Client: The target is a DUF732 domain-containing protein from Mycobacterium sp. 1245111.1: MGATLTAIALQGLLWFSTPTAHADPIDDRFLAALQSRQITYKSAEAAIAAAHQVCTELGEGRTKADVAQEVIDRSGLDPYHAGYFVGASVGAYCPQFSD

The starting nanobody, numbered sequentially like the target, is: QVQLQESGGGLVQAGGSLRLSCAASGRTDILKAMGWFRQAPGKEREFVAAIKLSDGITYDADSVKGRFAISRDNAKNTVYLQMNSLKPEDTAVYYCAAQRGRSLSPRTDYYQYWGQGTQVTVSS

Co-folded model of the target and the binder:
């Protein structure tokens, strides 16, 4: 029983014991949606935080258009990708605002 | 071509409960969401709660969260607002609102159809 067999069992144990292997599925789907439209971000954490900010601003009564403009201003995304970011954020984290 | 009629308002003591109803009639097939707003004297109309008619997703204002619950009966084209633990600051005219869109925005301009309002008065 070489180190390779222990590594296979440890791969199962490492996979089982690593907290990041069970990251929030909503976050994973959100990040995948951004990647499907080639939206780049500084980090997964930054993208997720920005998505929650979208939801906070909509709950304060801001329009999706105004929130998308703020995304443009902060990120430099063009209007299409900023609108997609807002839609993906809403679908993931605040579906009460989805169309 | 869409009419909204509220009912169930009245006078109630603090700590009490009321249930408001809003019946939609006319071209109700175009409606995707319905909700409640309220307006106290000298104040702007404020969002209370809304519901998506298709799947029942709700959104409640922070000021009523845990005390008020919106629900729907699609067979009757009616939404309800159950109001519990009522406080004097809940005193207002309550307006039913409906929209052709699905976003449960707290903004009044998202809602195209409005009822005439029903008075709720909470005495101390």

Consultant: All structures and binding effects here are computed predictions, not experimental measurements.

Client: The first trial changes the binder with Y59W, R102G, S105G and Y110F. What happens?

Consultant: Predicted affinity falls sharply. In the starting design, CDR2 residue Y59 rests against target Q96 and F97 and hydrogen-bonds to the backbone of target G59. In CDR3, R102 lies against target D99, while S105 and Y110 only graze the target. Tryptophan lacks tyrosine's hydroxyl and the glycines may loosen the loop, but the variant has no reliable pose to show which matters. The start remains the baseline, the best design so far.

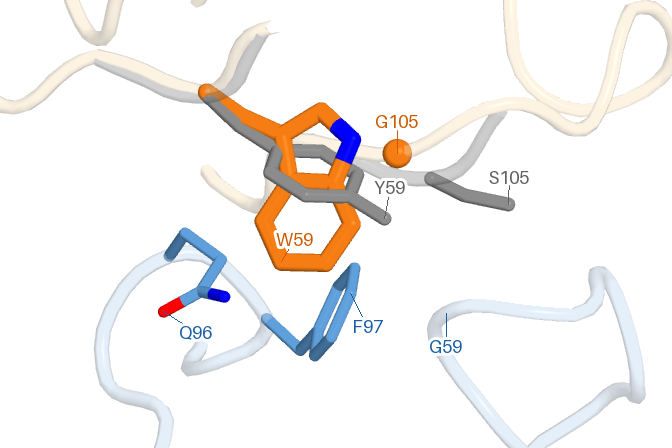
Y59W and S105G overlaid on the baseline pose near target G59, Q96 and F97, with old side chains gray, new ones orange and target residues blue. Each close-up shows one of several predicted models, with close polar atoms joined by dashes; only those that persist from model to model count as bonds in the text.

Client: What about R102L with P106D?

Consultant: The pair is predicted to impair binding severely, and the model cannot place the variant with confidence. Leucine removes a positive charge beside the target's acidic D99. Aspartate replaces a rigid proline lying against target G61 with a charge that is costly to bury. Either could be responsible, and neither is kept.

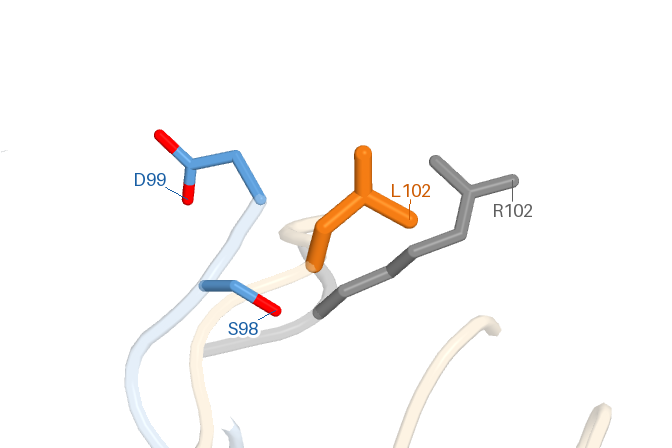
R102L overlaid on the baseline pose, beside target S98 and D99.

Client: And S105H alone?

Consultant: Predicted affinity decreases, so serine stays. It only brushes target F97, yet with histidine the pose becomes uncertain. A ring may be too bulky for this part of CDR3.

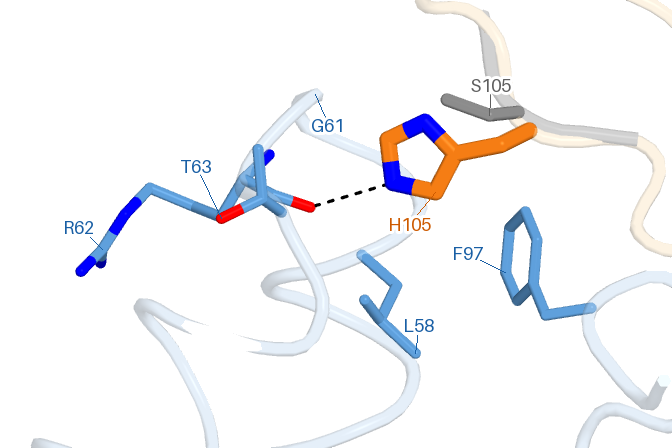
S105H with target L58, G61, R62, T63 and F97.

Client: What does D55S do in CDR2?

Consultant: It is predicted to be neutral. Neither aspartate nor serine makes a lasting contact with the target. Elsewhere, binder P106 stops packing against target G61, at no evident cost. The baseline is unchanged.

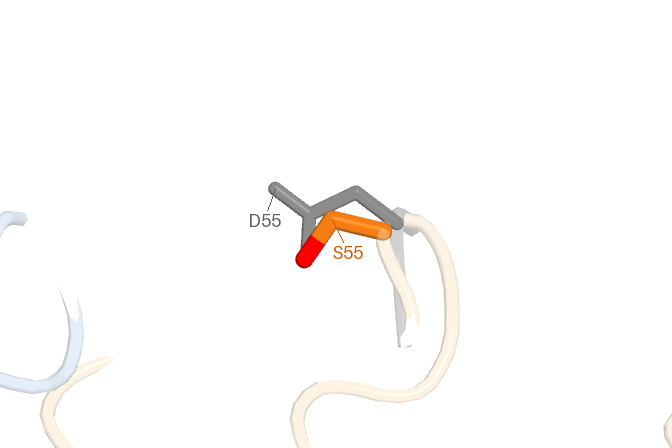
D55S, with no target residue close enough to draw.

Client: How do S103N and Y111W fare together in CDR3?

Consultant: Predicted affinity rises substantially, and both enter the baseline. Like serine, N103 lies against target F97 and hydrogen-bonds to its backbone, while neither aromatic residue at binder position 111 steadily touches the target. Binder P106 loses its packing on target G61, and R102 now hydrogen-bonds to the backbone of target D99. Asparagine's amide may fit better, or tryptophan may support the loop, but the contacts do not settle the source of the gain.

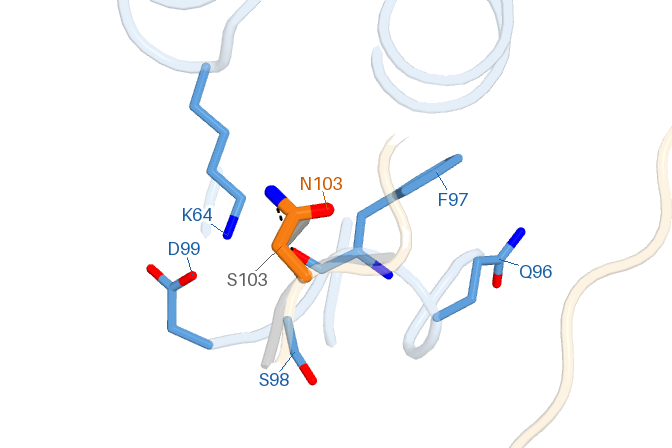
S103N with target K64, Q96, F97, S98 and D99.

Client: Suppose we combine I57G, Y59L, R102P and P106I.

Consultant: That is predicted to be strongly deleterious, with no dependable pose, so the baseline stands. Glycine removes the CDR2 side chain covering target P95 and Q96, and leucine replaces the ring against Q96 and F97. Proline gives up arginine's contacts with target D99 and restricts the backbone. Binder P106 has only glancing contacts here, though it may shape the loop. These effects cannot be separated.

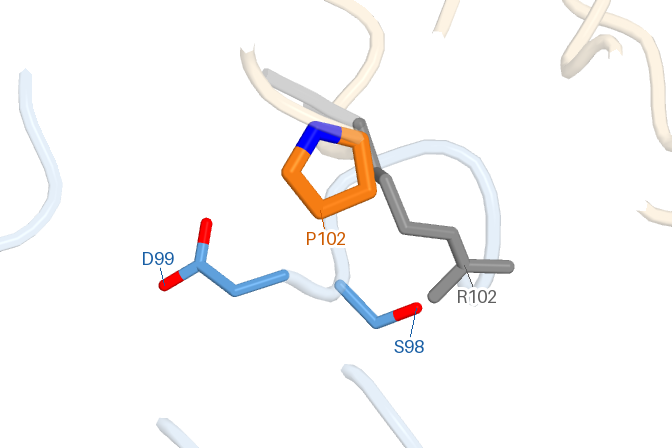
R102P superimposed on the baseline pose, near target S98 and D99.

Client: What about the single change L104S?

Consultant: Predicted affinity drops steeply, and leucine is retained. This CDR3 residue packs against target Q96, and their backbones share a hydrogen bond. Serine could in principle make that same bond, yet the variant has no convincing pose. I infer that leucine's nonpolar bulk helps hold the two backbones together.

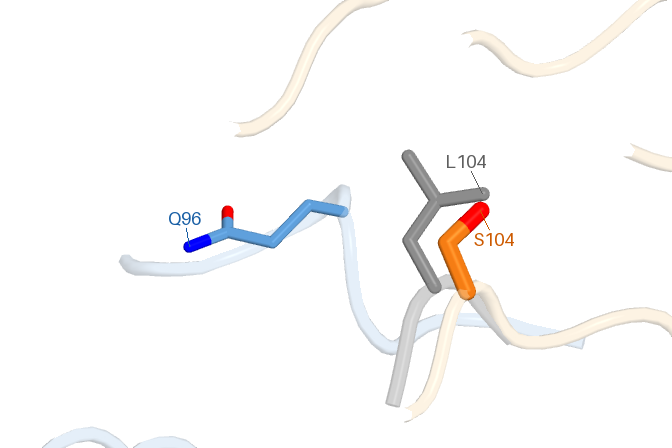
L104S superimposed on the baseline pose at target Q96.

Client: What if N103S restores the original serine, alongside S105T?

Consultant: There is a large decrease in predicted affinity, so both are discarded. S103 keeps the packing and hydrogen bond to target F97, T105 still just grazes that residue, and binder P106 regains its packing on target G61. The contacts do not explain the loss. Since W111 is still present, the result is consistent with asparagine mattering, but threonine's extra methyl group could also be the cause.

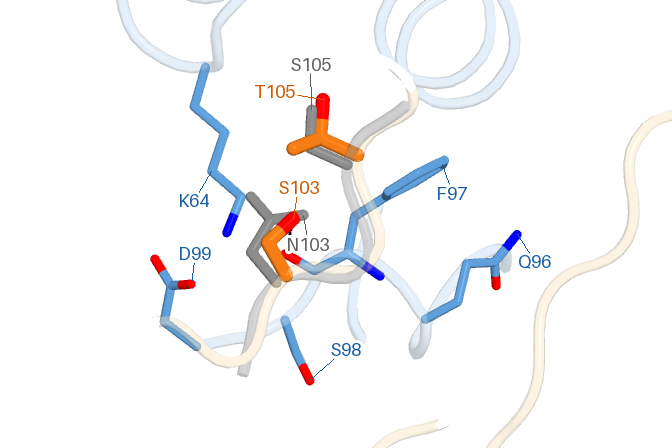
N103S and S105T with target K64, Q96, F97, S98 and D99.

Client: How about Y59H, R102Q, L104M and R107E?

Consultant: Together they are predicted to impair binding greatly, leaving no trustworthy pose, and none is kept. Binder R107 normally lies across target G61 and T63 and hydrogen-bonds to the G61 backbone. Glutamate reverses its charge and cannot donate such a bond from its side chain. However, the other changes alter the residues facing target Q96, F97 and D99, so the blame may be shared.

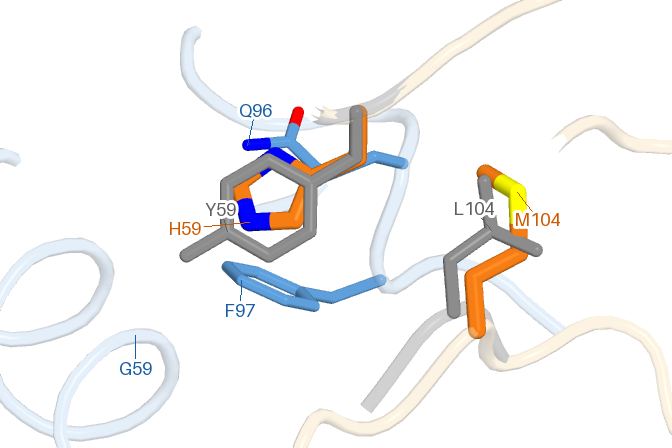
Y59H and L104M laid over the baseline pose, with target G59, Q96 and F97.

Client: What does D55S do on the current baseline?

Consultant: This time predicted affinity increases, and S55 is carried forward. The position has no stable target contact before or after, so any benefit is presumably indirect. A change predicted to be neutral in one background can behave differently in another.

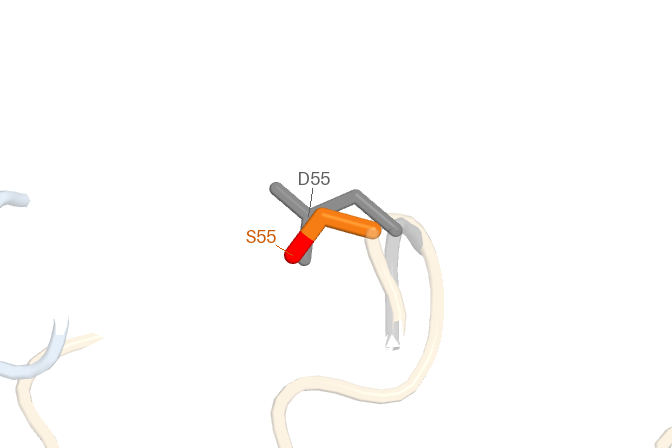
D55S, with no target residue within drawing range.

Client: And T58E, Y59S, N103R and Y110L as a group?

Consultant: Predicted affinity falls a long way, and the baseline holds. Binder T58 and Y110 make only faint contact, with target Q96 and T63 respectively. The likelier causes are serine removing the ring against target Q96 and F97, and a long, charged arginine replacing the compact N103 beside F97. With the new pose unresolved, that remains an inference.

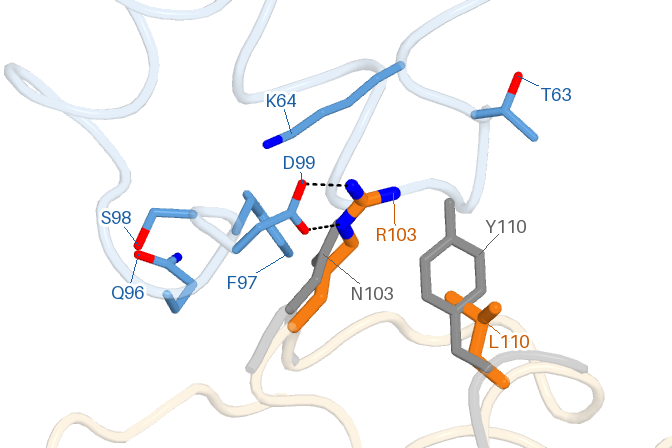
N103R and Y110L with target T63, K64, Q96, F97, S98 and D99.

Client: What comes of I57L, Q99K, R100D and Y110S?

Consultant: This combination is predicted to improve binding, and all four join the baseline. Where I57 packs only against target Q96 in the preceding baseline, L57 also reaches P95, whose nonpolar ring is a natural partner for leucine. Binder positions 99 and 100 have no steady target contact either way, and S110 gives up a slight touch on target T63. N103 loses its hydrogen bond to target F97 but still packs there. Leucine offers a plausible explanation, though it is not tested alone.

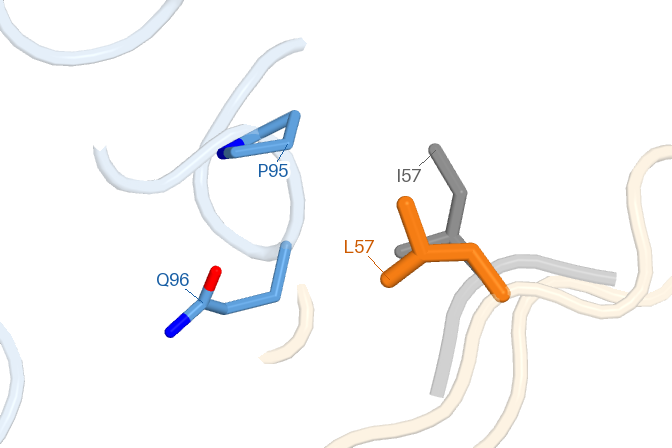
I57L beside target P95 and Q96.

Client: What if CDR3 takes N103Y, L104I, S105K and P106I?

Consultant: The set is predicted to be highly deleterious and is dropped. It rewrites a continuous stretch in which N103 meets target F97, L104 holds Q96, S105 skims F97 and P106 now rests on G59. Added bulk and the loss of proline could distort the loop, but no credible pose emerges to show how.

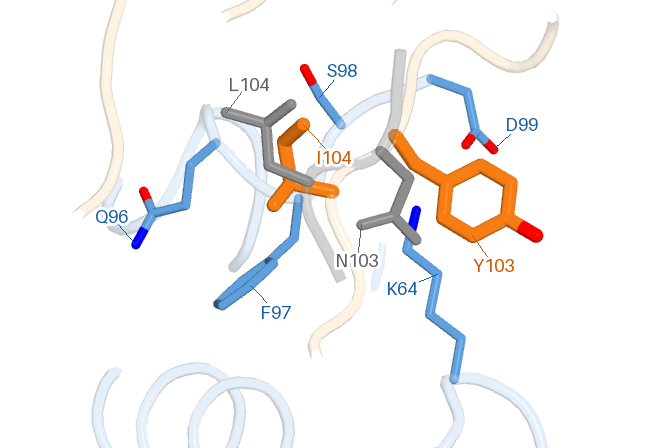
N103Y and L104I laid over the baseline pose, near target K64, Q96, F97, S98 and D99.

Client: And N103Y by itself?

Consultant: Predicted affinity again decreases greatly, so N103 stays. Asparagine fits against target F97, whereas the tyrosine variant cannot be positioned reliably. Pairing aromatic rings can be favorable, but there may be too little room here. This change could be enough to account for the previous trial, which therefore says little about its other changes.

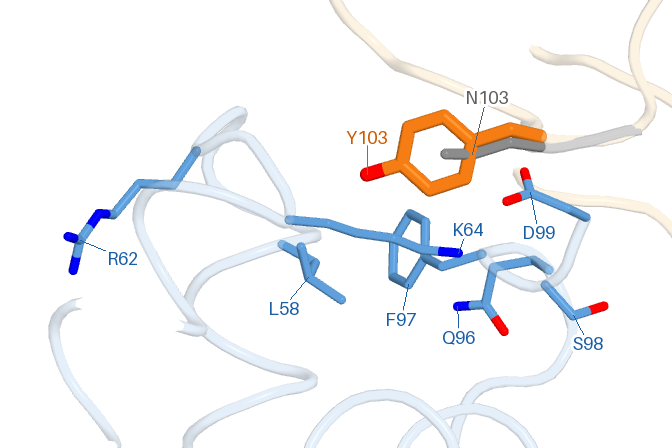
N103Y with target L58, R62, K64, Q96, F97, S98 and D99.

Client: What is the effect of L57P?

Consultant: It is predicted to impair binding, and leucine remains. L57 covers target P95 and Q96, while proline keeps no steady contact with either. Its side chain curls back onto its own backbone, so it probably lacks the reach, and it may also bend CDR2.

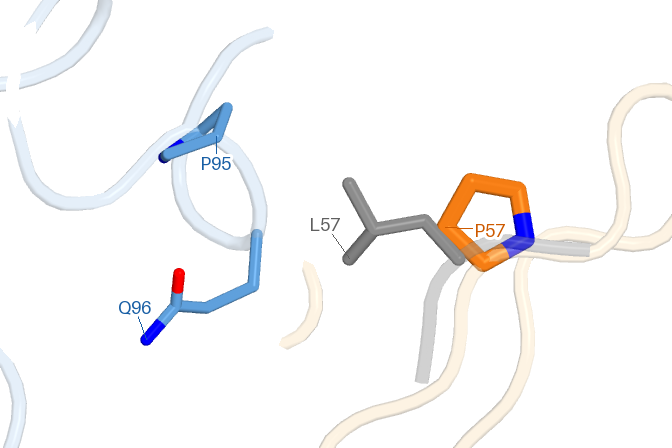
L57P near target P95 and Q96.

Client: How does K52G do with L104M?

Consultant: Predicted affinity falls, and neither is adopted. In CDR2, K52 packs against target Q96 and hydrogen-bonds to the backbones of P95 and S98, with a further bond to S98. Lysine suits this spot because its long chain can deliver an amino group to several acceptors. Glycine loses all of that, while M104 preserves leucine's packing and backbone bond with target Q96. That points toward the missing lysine without proving methionine harmless.

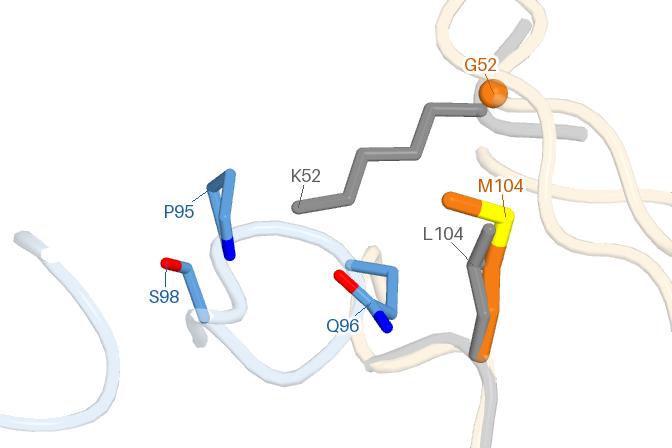
K52G and L104M with target P95, Q96 and S98.

Client: And K52W with L104Y at those same positions?

Consultant: A steep fall in predicted affinity follows, with no well-defined pose, so the baseline is retained. Tryptophan cannot reproduce lysine's set of hydrogen bonds, and tyrosine is broader and stiffer than leucine. Both original residues touch target Q96, so the rings may crowd it, though their separate effects are unknown.

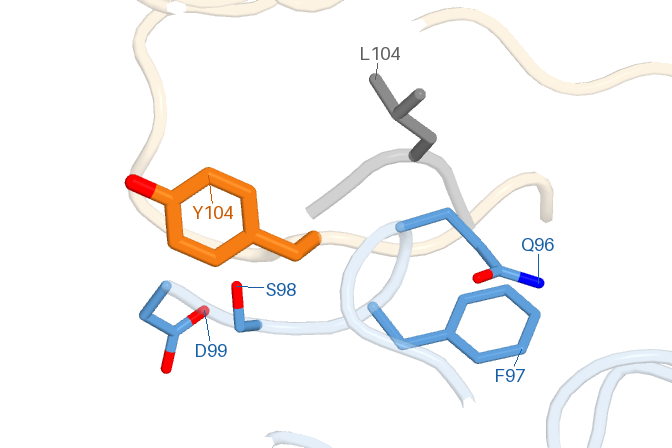
L104Y overlaid on the baseline pose, with target Q96, F97, S98 and D99.

Client: What about L57I with D100F?

Consultant: Predicted affinity decreases, and both are set aside. Isoleucine keeps the contact with target Q96 but loses P95, and neither residue at binder position 100 steadily engages the target. This fits the idea that leucine, branching farther from the backbone, covers the patch better. An indirect cost from phenylalanine remains possible.

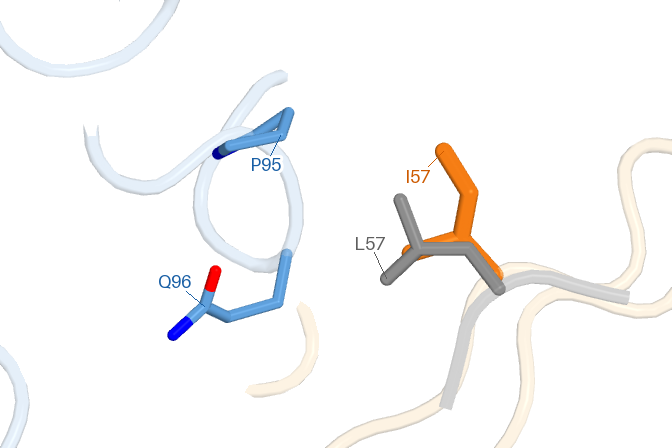
L57I beside target P95 and Q96.

Client: Which design comes out best overall?

Consultant: The one carrying D55S, I57L, Q99K, R100D, S103N, Y110S and Y111W. Its predicted affinity is far above the start's, and its interface is modelled with confidence. Its sequence is: QVQLQESGGGLVQAGGSLRLSCAASGRTDILKAMGWFRQAPGKEREFVAAIKLSSGLTYDADSVKGRFAISRDNAKNTVYLQMNSLKPEDTAVYYCAAKDGRNLSPRTDSWQYWGQGTQVTVSS

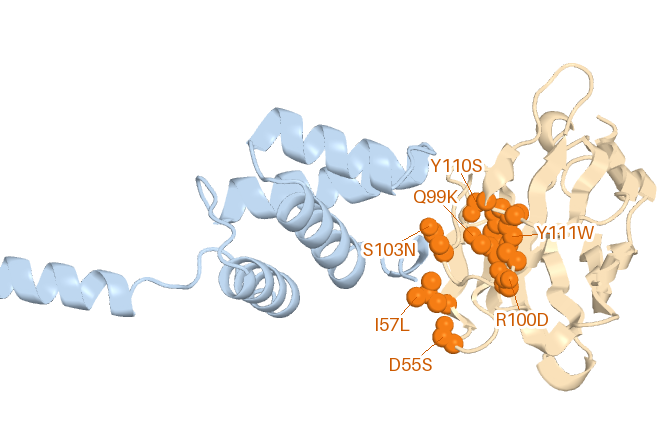
The whole final complex, with the target pale blue, the binder pale orange and side chains that differ from the start as orange spheres.

Client: So what does this target want from a binder?

Consultant: The predictions favor a close fit around target P95 to D99, centered on Q96. In CDR2, that means a long hydrogen-bond donor, K52, for target P95 and S98, and a nonpolar side chain, L57, spanning P95 and Q96. In CDR3, they favor a compact polar N103 against target F97, a small S105, and an aliphatic L104 that packs on Q96 while their backbones pair.

The binder's aromatic Y59 on target Q96 and F97, its positive R102 beside D99, its rigid P106 on G59 and its donor R107 at G61 and T63 complete the interface. The case for keeping these is less direct, since they are only ever changed in combinations.

The predictions argue against bulky rings at binder positions 103 and 105, serine at 104, proline at 57 and, less cleanly, replacing K52. Positions away from the interface deserve attention too, since S55 is predicted to be beneficial in one background without any steady target contact.